Side-chain replacements in a minibinder against [ribosomal protein bS18]-alanine N-acetyltransferase

The target is [ribosomal protein bS18]-alanine N-acetyltransferase from Lachnospiraceae.

Target sequence: MEPFIKIRFMEQKDIEQVVKIEQECFSVPWSQKSFEDALLYDTYQFLVAEDENQLLGYIGIIITGTEADITNVAVYSQHRKKGIGQRLVSAALEQVQKQKVEVIFLEVRKSNEKAIRLYKKFQFYPISVRKNYYQSPIEDAIIMSADLSTRKTK

Starting binder sequence: MSRMKRLQRRVREEAERKLGVYGDRLNPENLTVSPDELVRVLREILNEVAREFPDVSKREILEVLAREVFRQFGLPIPSLMGRVLAS

Here is the predicted structure of the unmutated complex.
């Protein structure tokens, strides 16, 4: 039986579970207060992936005008390899294209080959490197961007 | 150039000028600039840009600034935004 995964906007009630995912996934996690405050501003948009009442992962975006950045992409380790990350990125790109975003950026650990391959499927390409940006362990960040200005939207 | 693109460019330039001097001290993995100092500098940028764009609210300018700070330095600032606006 295939699980039913819903992608929707993050709500305040989700933040407790989101913080747990964030703490599992990142060396410098966003705090509960940071998520709470971010939801007060239109520029911060978060999507969650859920199955019934359980969050499986989430994606964060900052949008102003024609530019956006992906801030966080996280999937619980026990739910990886189910295409959840791909679905989150796809939904985020649809959201920013509806808002006439022309370019979107992200950063990723140089060693995260799976994430980089996923982003390349969405036509993100490397544009620069931040040397020793990540600390636990020390590692370069690859900065990638996707040009959305020539893509069709529905 | 649209007003939003002019606003984004102006905010980008001020963020680079006033925050770029901190270098790696703004990297969230090595953050050594205090919240109080960040609020002070962000208020300075906000007030300067607001004088040039009187028809744009300080809240909207701050939202553009938050994106530029993240884009340039990887530093999320949602927890500071209320303090910056309170000035």
């Amino acid at each position: 039986m295939e699980p039913f995964i819903k992608i929707r906007f993050m709500e305040q009630k989700d933040i407790e579970q989101v913080v747990k995912i964030e703490q599992e996934c990142f060396s410098v996690p966003w705090s509960q207060k940071s998520f709470e405050d971010a939801l007060l501003y239109d520029t911060y948009q978060f999507l969650v992936a859920e199955d019934e009442n359980q969050l499986l992962g989430y994606i964060g975006i900052i949008i102003t005008g024609t530019e956006a950045d992906i801030t966080n992409v996280a999937v619980y380790s026990q739910h990886r390899k189910k295409g959840i990350g791909q679905r989150l990125v796809s939904a985020a790109l649809e959201q920013v294209q509806k808002q006439k975003v022309e370019v979107i950026f992200l950063e990723v650990r140089k060693s995260n080959e799976k994430a980089i391959r996923l982003y390349k499927k969405f036509q993100f390409y490397p544009i620069s490197v931040r040397k020793n940006y990540y600390q636990s362990p020390i590692e370069d960040a690859i900065i990638m961007s996707a040009d959305l200005s020539t893509r069709k939207t529905k | 150039m649209s007003r939003m693109k002019r606003l984004q460019r102006r905010v980008r330039e001020e963020a680079e000028r006033k925050l770029g001097v901190y270098g790696d001290r703004l990297n969230p993995e090595n953050l050594t600039v205090s919240p109080d100092e960040l609020v002070r500098v962000l208020r300075e940028i906000l007030n300067e840009v607001a004088r040039e764009f009187p028809d744009v609210s300080k809240r909207e300018i701050l939202e553009v600034l938050a994106r530029e700070v993240f884009r340039q330095f990887g530093l999320p600032i949602p927890s500071l935004m209320g303090r910056v606006l309170a000035s």

All structures and binding effects here come from computed models of the complex and were not measured.

1. Binder Pro78, in helix 4, rests against target Trp30, Ser34, Asp37, Ala38 and Tyr44. True or false: changing proline 78 to methionine would cost some binding. False; binding is predicted to be retained. Met78 touches the same residues, suggesting that this patch does not need proline's ring. The starting binder remains the working design.

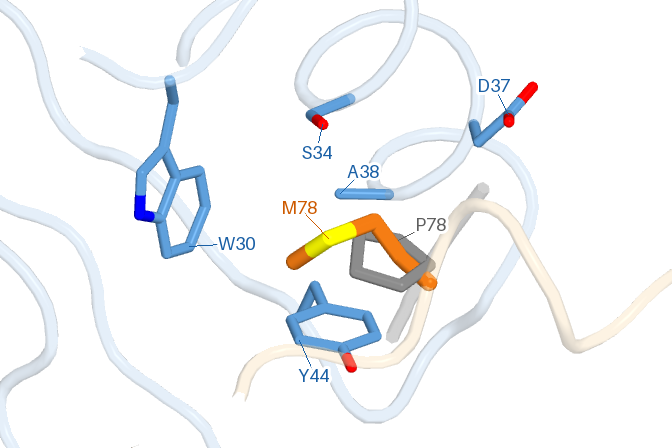
Proline 78 to methionine, with the old side chain gray, the new one orange and target Trp30, Ser34, Asp37, Ala38 and Tyr44 blue. The close-ups each come from a single predicted structure, whose polar contacts are dashed; the text follows the consensus of the predictions, so the two can differ.

2. Binder Arg71, in helix 3, touches target Asp69 and Phe105, and its backbone hydrogen-bonds to the target's similarly charged Arg130. Does arginine 71 to phenylalanine improve binding? No, predicted binding is far worse. The mutant cannot be placed reliably on the target, so its contacts are unknown. An uncharged ring probably suits the acidic Asp69 poorly.

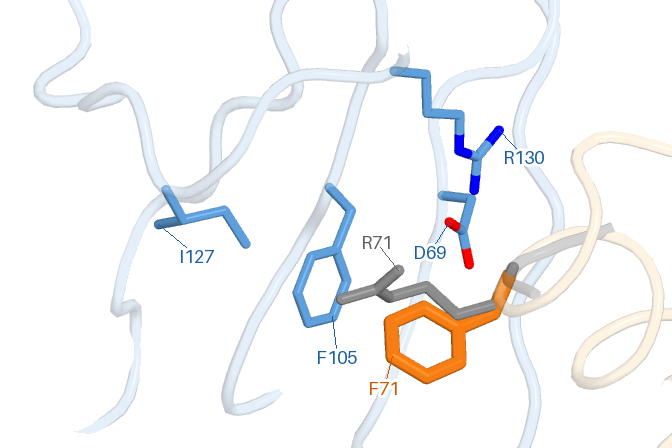
Arginine 71 to phenylalanine, overlaid on the earlier pose beside target Asp69, Phe105 and Arg130.

3. Binder Phe70, in helix 3, lies against target Ile62, Asp69 and Thr71. Does the phenylalanine 70 to tyrosine mutant gain or lose affinity? It gains predicted affinity and becomes the working design. Tyr70 hydrogen-bonds to target Glu107 and the Thr71 backbone, although it leaves Ile62 and binder Arg71 loses its packing against Asp69. A ring bearing a polar group likely suits this partly polar site.

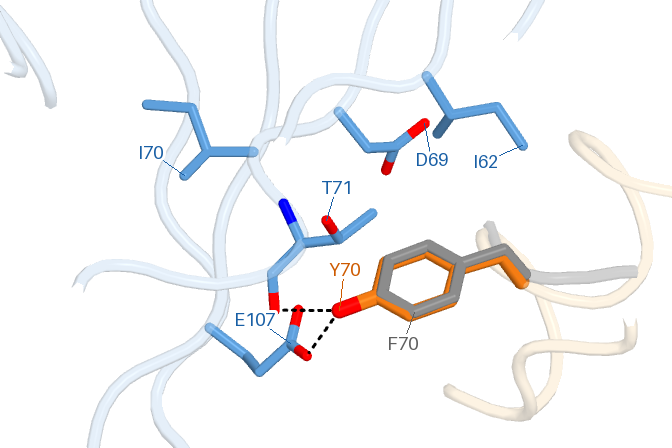
Phenylalanine 70 to tyrosine, with target Ile62, Asp69, Thr71 and Glu107.

4. Binder loop residue Glu29 touches target Val28, Tyr134 and Gln135, hydrogen-bonding to Ser27 and the Gln135 backbone. Binder Glu63, in helix 3, meets target Tyr41 and Thr43, bonding to the latter's backbone. Would glutamate 29 to glutamine plus glutamate 63 to glutamine raise or lower binding? Raise it, the models predict, and both replacements join the working design. Gln29 loses those hydrogen bonds but reaches target Tyr133, Gln63 adds a bond to the target's Asp42 backbone, and binder Arg71 gains a salt bridge to Asp69. Shedding negative charge near an acidic surface may help, though neither replacement can be credited alone.

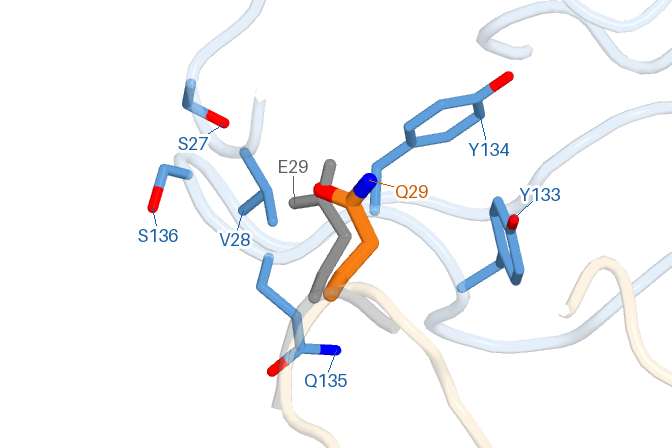
Glutamate 29 to glutamine, with target Ser27, Val28, Tyr133, Tyr134 and Gln135.

5. In binder helix 3, Arg59 touches target Tyr41 and hydrogen-bonds to the Leu40 backbone, while Ala66 grazes target Tyr44 and Ile62. Is binding worse or better with arginine 59 to glutamate and alanine 66 to isoleucine? Worse, by prediction. Ile66 meets target Thr43 and Tyr44, but Glu59 finds no lasting partner, and binder Gln63 loses its hydrogen bonds and its Tyr41 contact. Added negative charge or crowding could be responsible.

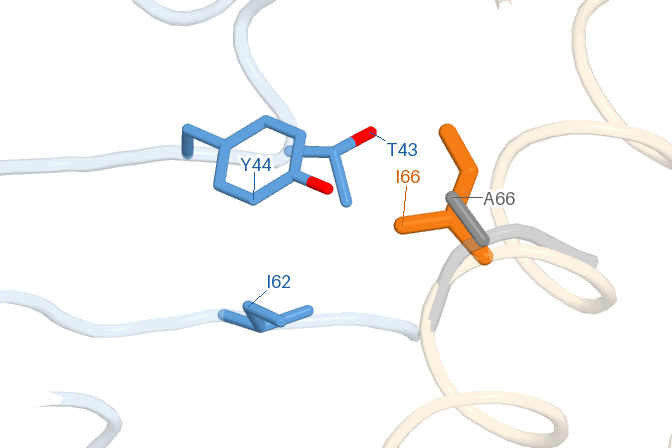
Alanine 66 to isoleucine, with target Thr43, Tyr44 and Ile62.

6. Binder Ala66 only brushes target Tyr44 and Ile62, and binder loop residue Ile77 just reaches Tyr44. True or false: alanine 66 to glutamate with isoleucine 77 to methionine would cost some binding. True; predicted binding drops. Glu66 hydrogen-bonds to target Thr43 and Tyr44, and Met77 stays peripheral. However, binder Gln63 loses its contacts with Tyr41 and Asp42, and binder Gln29 leaves Tyr133. The new bonds may not repay that disturbance.

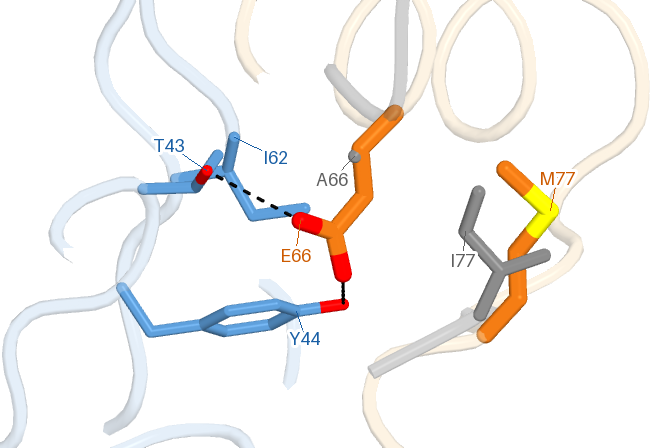
Alanine 66 to glutamate and isoleucine 77 to methionine, with target Thr43, Tyr44 and Ile62.

7. Binder Arg67, in helix 3, lies along target Ile62 and Thr64 and forms salt bridges with target Glu67 and Asp69. Does arginine 67 to glutamate strengthen binding? No, predicted binding falls sharply, and no dependable bound arrangement emerges. The charge reversal probably turns attraction to both acidic residues into repulsion.

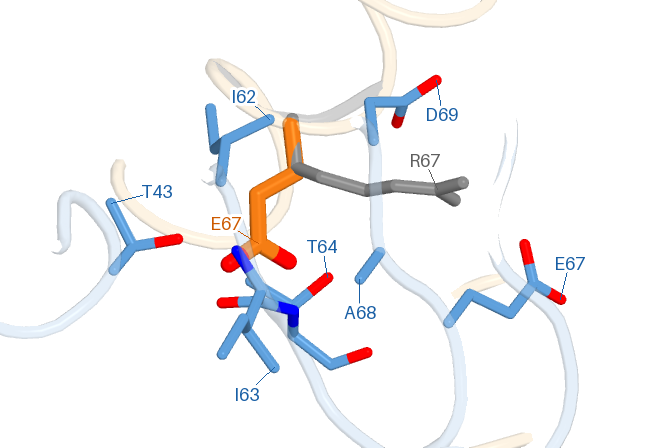
Arginine 67 to glutamate, overlaid on the earlier pose beside target Ile62, Thr64, Glu67 and Asp69.

8. Binder Gln8, in helix 1, hydrogen-bonds to the target's Thr64 backbone, and binder Pro78 covers the patch around target Trp30 and Tyr44. Is affinity gained or lost with glutamine 8 to methionine and proline 78 to serine? Neither; computed affinity is about the same, and the working design stands. Met8 leans on target Thr64 and Glu67, while Ser78 leaves Trp30 but bonds to the Ser34 backbone. Binder Arg71 trades its Asp69 salt bridge for packing. These exchanges may roughly cancel.

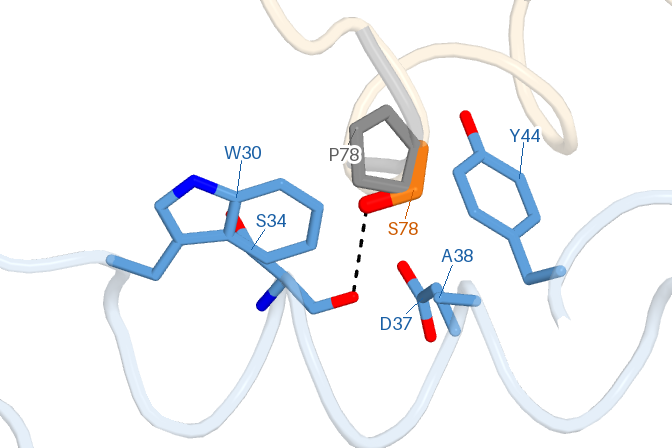
Proline 78 to serine, with target Trp30, Ser34, Asp37, Ala38 and Tyr44.

9. Binder Tyr70 sits against target Asp69 and Thr71 and hydrogen-bonds to Glu107. Relative to the working design, would tyrosine 70 to glutamate raise or lower binding? It is expected to lower it greatly. The models give no trustworthy placement for this mutant. Removing the ring and putting a negative charge beside two acidic residues probably both hurt.

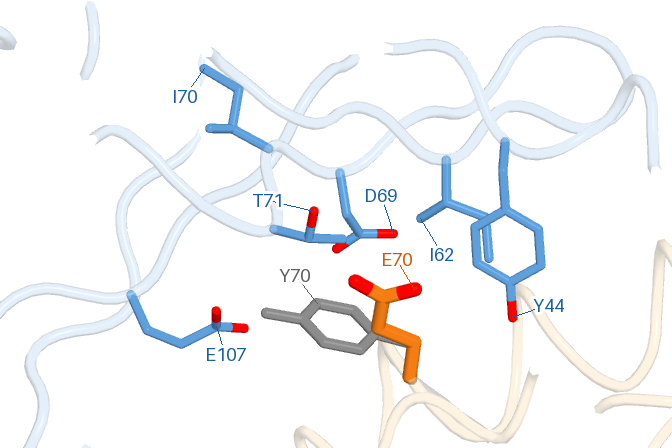
Tyrosine 70 to glutamate, overlaid on the earlier pose beside target Asp69, Thr71 and Glu107.

10. Binder Arg59 contacts target Tyr41 and bonds to the Leu40 backbone. Is binding worse or better with arginine 59 to methionine? Neither; predicted binding holds about level, and the replacement is not kept. Met59 loses the hydrogen bond but still touches Tyr41, which gains a bond from the backbone of binder Gly82. A positive charge therefore seems dispensable here.

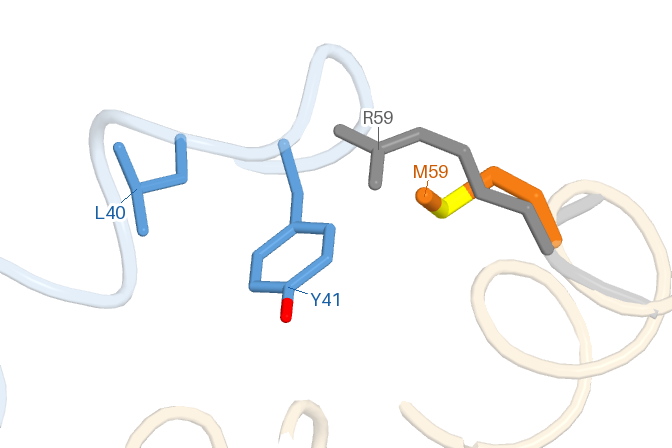
Arginine 59 to methionine, with target Leu40 and Tyr41.

11. Binder Asn30, in a loop, skims target Gln135, and binder Gln72, in helix 3, skims target Arg130. True or false: asparagine 30 to aspartate with glutamine 72 to serine would weaken binding. False; modelled binding is about the same, and the working design stays. Asp30 makes no consistent contact, while the Ser72 backbone hydrogen-bonds to Arg130. Both side chains probably contribute little.

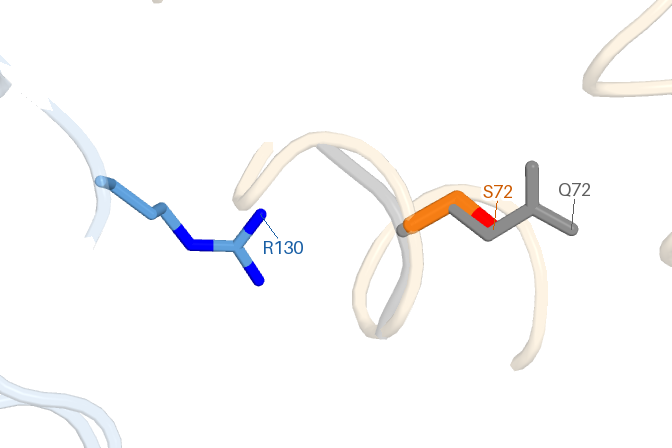
Glutamine 72 to serine, with target Arg130.

12. Binder Tyr70 engages target Asp69, Thr71 and Glu107, and binder Met81, in helix 4, touches target Tyr41 and Tyr44. Do tyrosine 70 to tryptophan and methionine 81 to leucine improve binding? No, predicted binding stays about the same, and neither is adopted. Trp70 gives up Glu107 but reaches target Ile62 and bonds through its backbone to Arg130. Leu81 keeps only Tyr41. The larger ring's packing may offset the lost contacts.

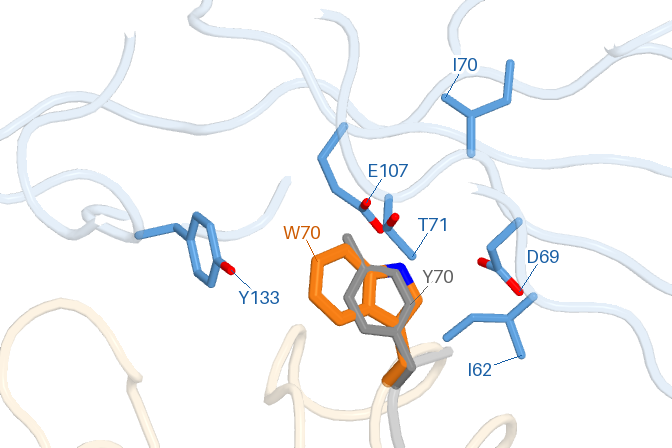
Tyrosine 70 to tryptophan, with target Ile62, Asp69, Thr71 and Glu107.

13. Binder Pro28, in a loop, rests on target Tyr133, while binder Ser79, in helix 4, lightly touches target Lys33, Ser34 and Asp37. Is affinity gained or lost with proline 28 to phenylalanine and serine 79 to arginine? Neither; predicted affinity is essentially unchanged, and the mutant is set aside. Phe28 shifts to target Val28 and Trp30, and Arg79 lies against Lys33 and Ser34, forming a salt bridge with Asp37. These added contacts do not explain the flat result.

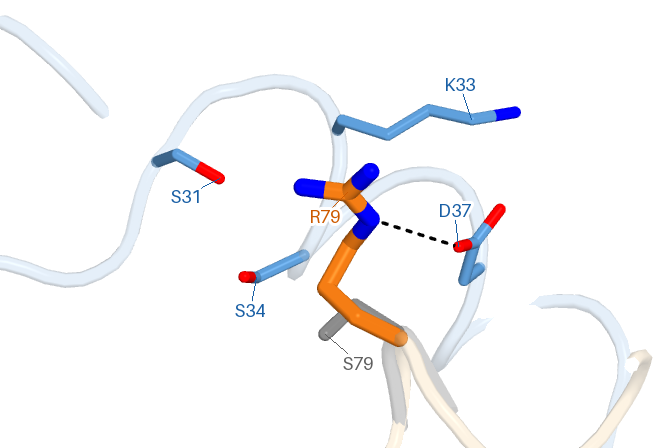
Serine 79 to arginine, with target Lys33, Ser34 and Asp37.

14. Binder Pro28 contacts target Tyr133, and binder Ala66 scarcely reaches target Tyr44 and Ile62. Would proline 28 to tryptophan with alanine 66 to methionine raise or lower binding? Lower it, according to the prediction. Trp28 touches target Val28 instead of Tyr133, Met66 remains marginal, and binder Asn27 gains a bond to the target's Asn132 backbone. The contacts reveal no clear cause, and either replacement could be responsible.

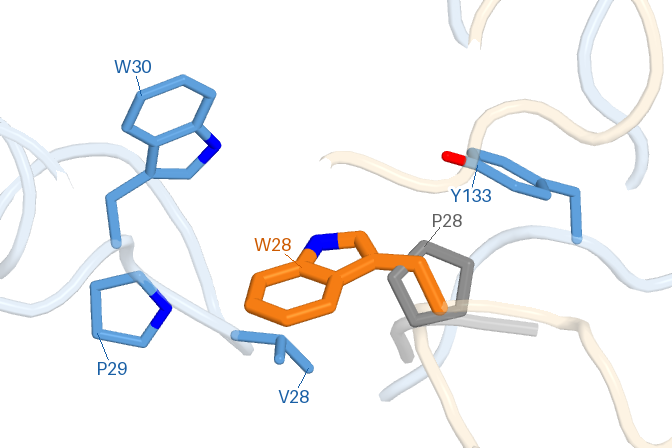
Proline 28 to tryptophan, with target Val28, Trp30 and Tyr133.

15. Binder Val64, in helix 3, touches target Thr64. Binder Arg71 now forms salt bridges with target Asp69 and Glu107 and rests on Phe105. Is binding worse or better with valine 64 to threonine and arginine 71 to methionine? Worse, in the models. The threonine preserves valine's contact, but Met71 keeps only the backbone bond to target Arg130. The lost salt bridges are the likelier cause, though the replacements are not tested separately.

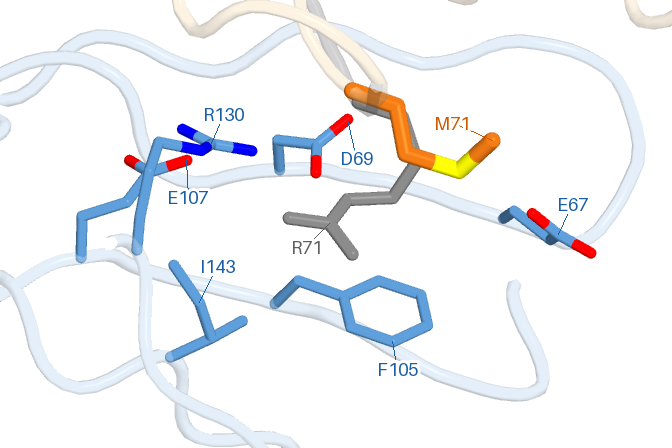
Arginine 71 to methionine, with target Asp69, Phe105, Glu107 and Arg130.

16. Binder Gln29 touches target Val28, Tyr133, Tyr134 and Gln135, while binder Arg71 pairs with target Asp69 and Glu107. True or false: glutamine 29 to isoleucine with arginine 71 to leucine would cost binding. True, and the predicted loss is large. Ile29 retains only Val28 and Gln135, and Leu71 only the backbone bond to target Arg130. Binder Arg12 and Asn27 also release target Glu67 and Tyr133, respectively. Lost charge pairing and a loosened loop may both contribute.

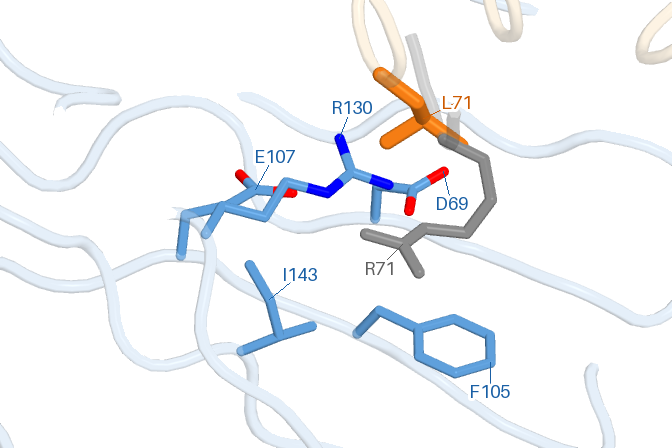
Arginine 71 to leucine, with target Asp69, Phe105, Glu107 and Arg130.

The best design by prediction is mutant 4, which carries phenylalanine 70 to tyrosine, glutamate 29 to glutamine and glutamate 63 to glutamine. Its interface is confidently modelled, and it is expected to bind better than the starting binder.

Final binder sequence: MSRMKRLQRRVREEAERKLGVYGDRLNPQNLTVSPDELVRVLREILNEVAREFPDVSKREILQVLAREVYRQFGLPIPSLMGRVLAS

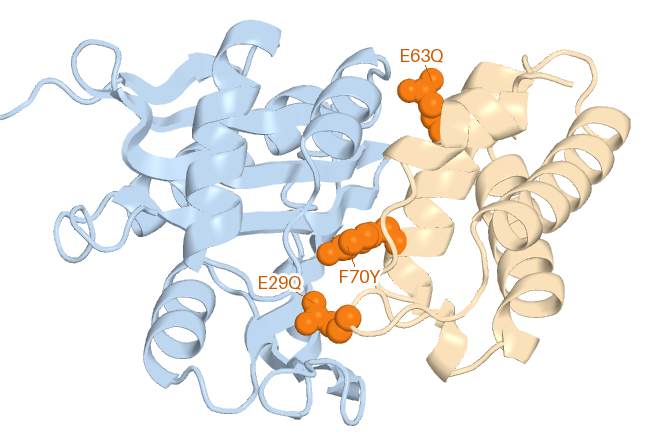
The final complex, with the target pale blue, the binder pale orange and side chains that differ from the start as orange spheres.

The predictions favor a binder anchored by helix 3, with Arg67 and Arg71 facing the target's acidic Glu67, Asp69 and Glu107. Binder position 70 suits an aromatic ring with a polar group: tyrosine outperforms phenylalanine, and tryptophan holds level alongside Leu81. Glutamines at binder positions 29 and 63 are jointly preferred to glutamates, while positions 59 and 78 tolerate methionine. The models disfavor glutamate at 67 or 70 and hydrophobic replacements at 71. Keeping alanine at 66 also looks prudent, although each larger residue there fares worse in the company of a second replacement.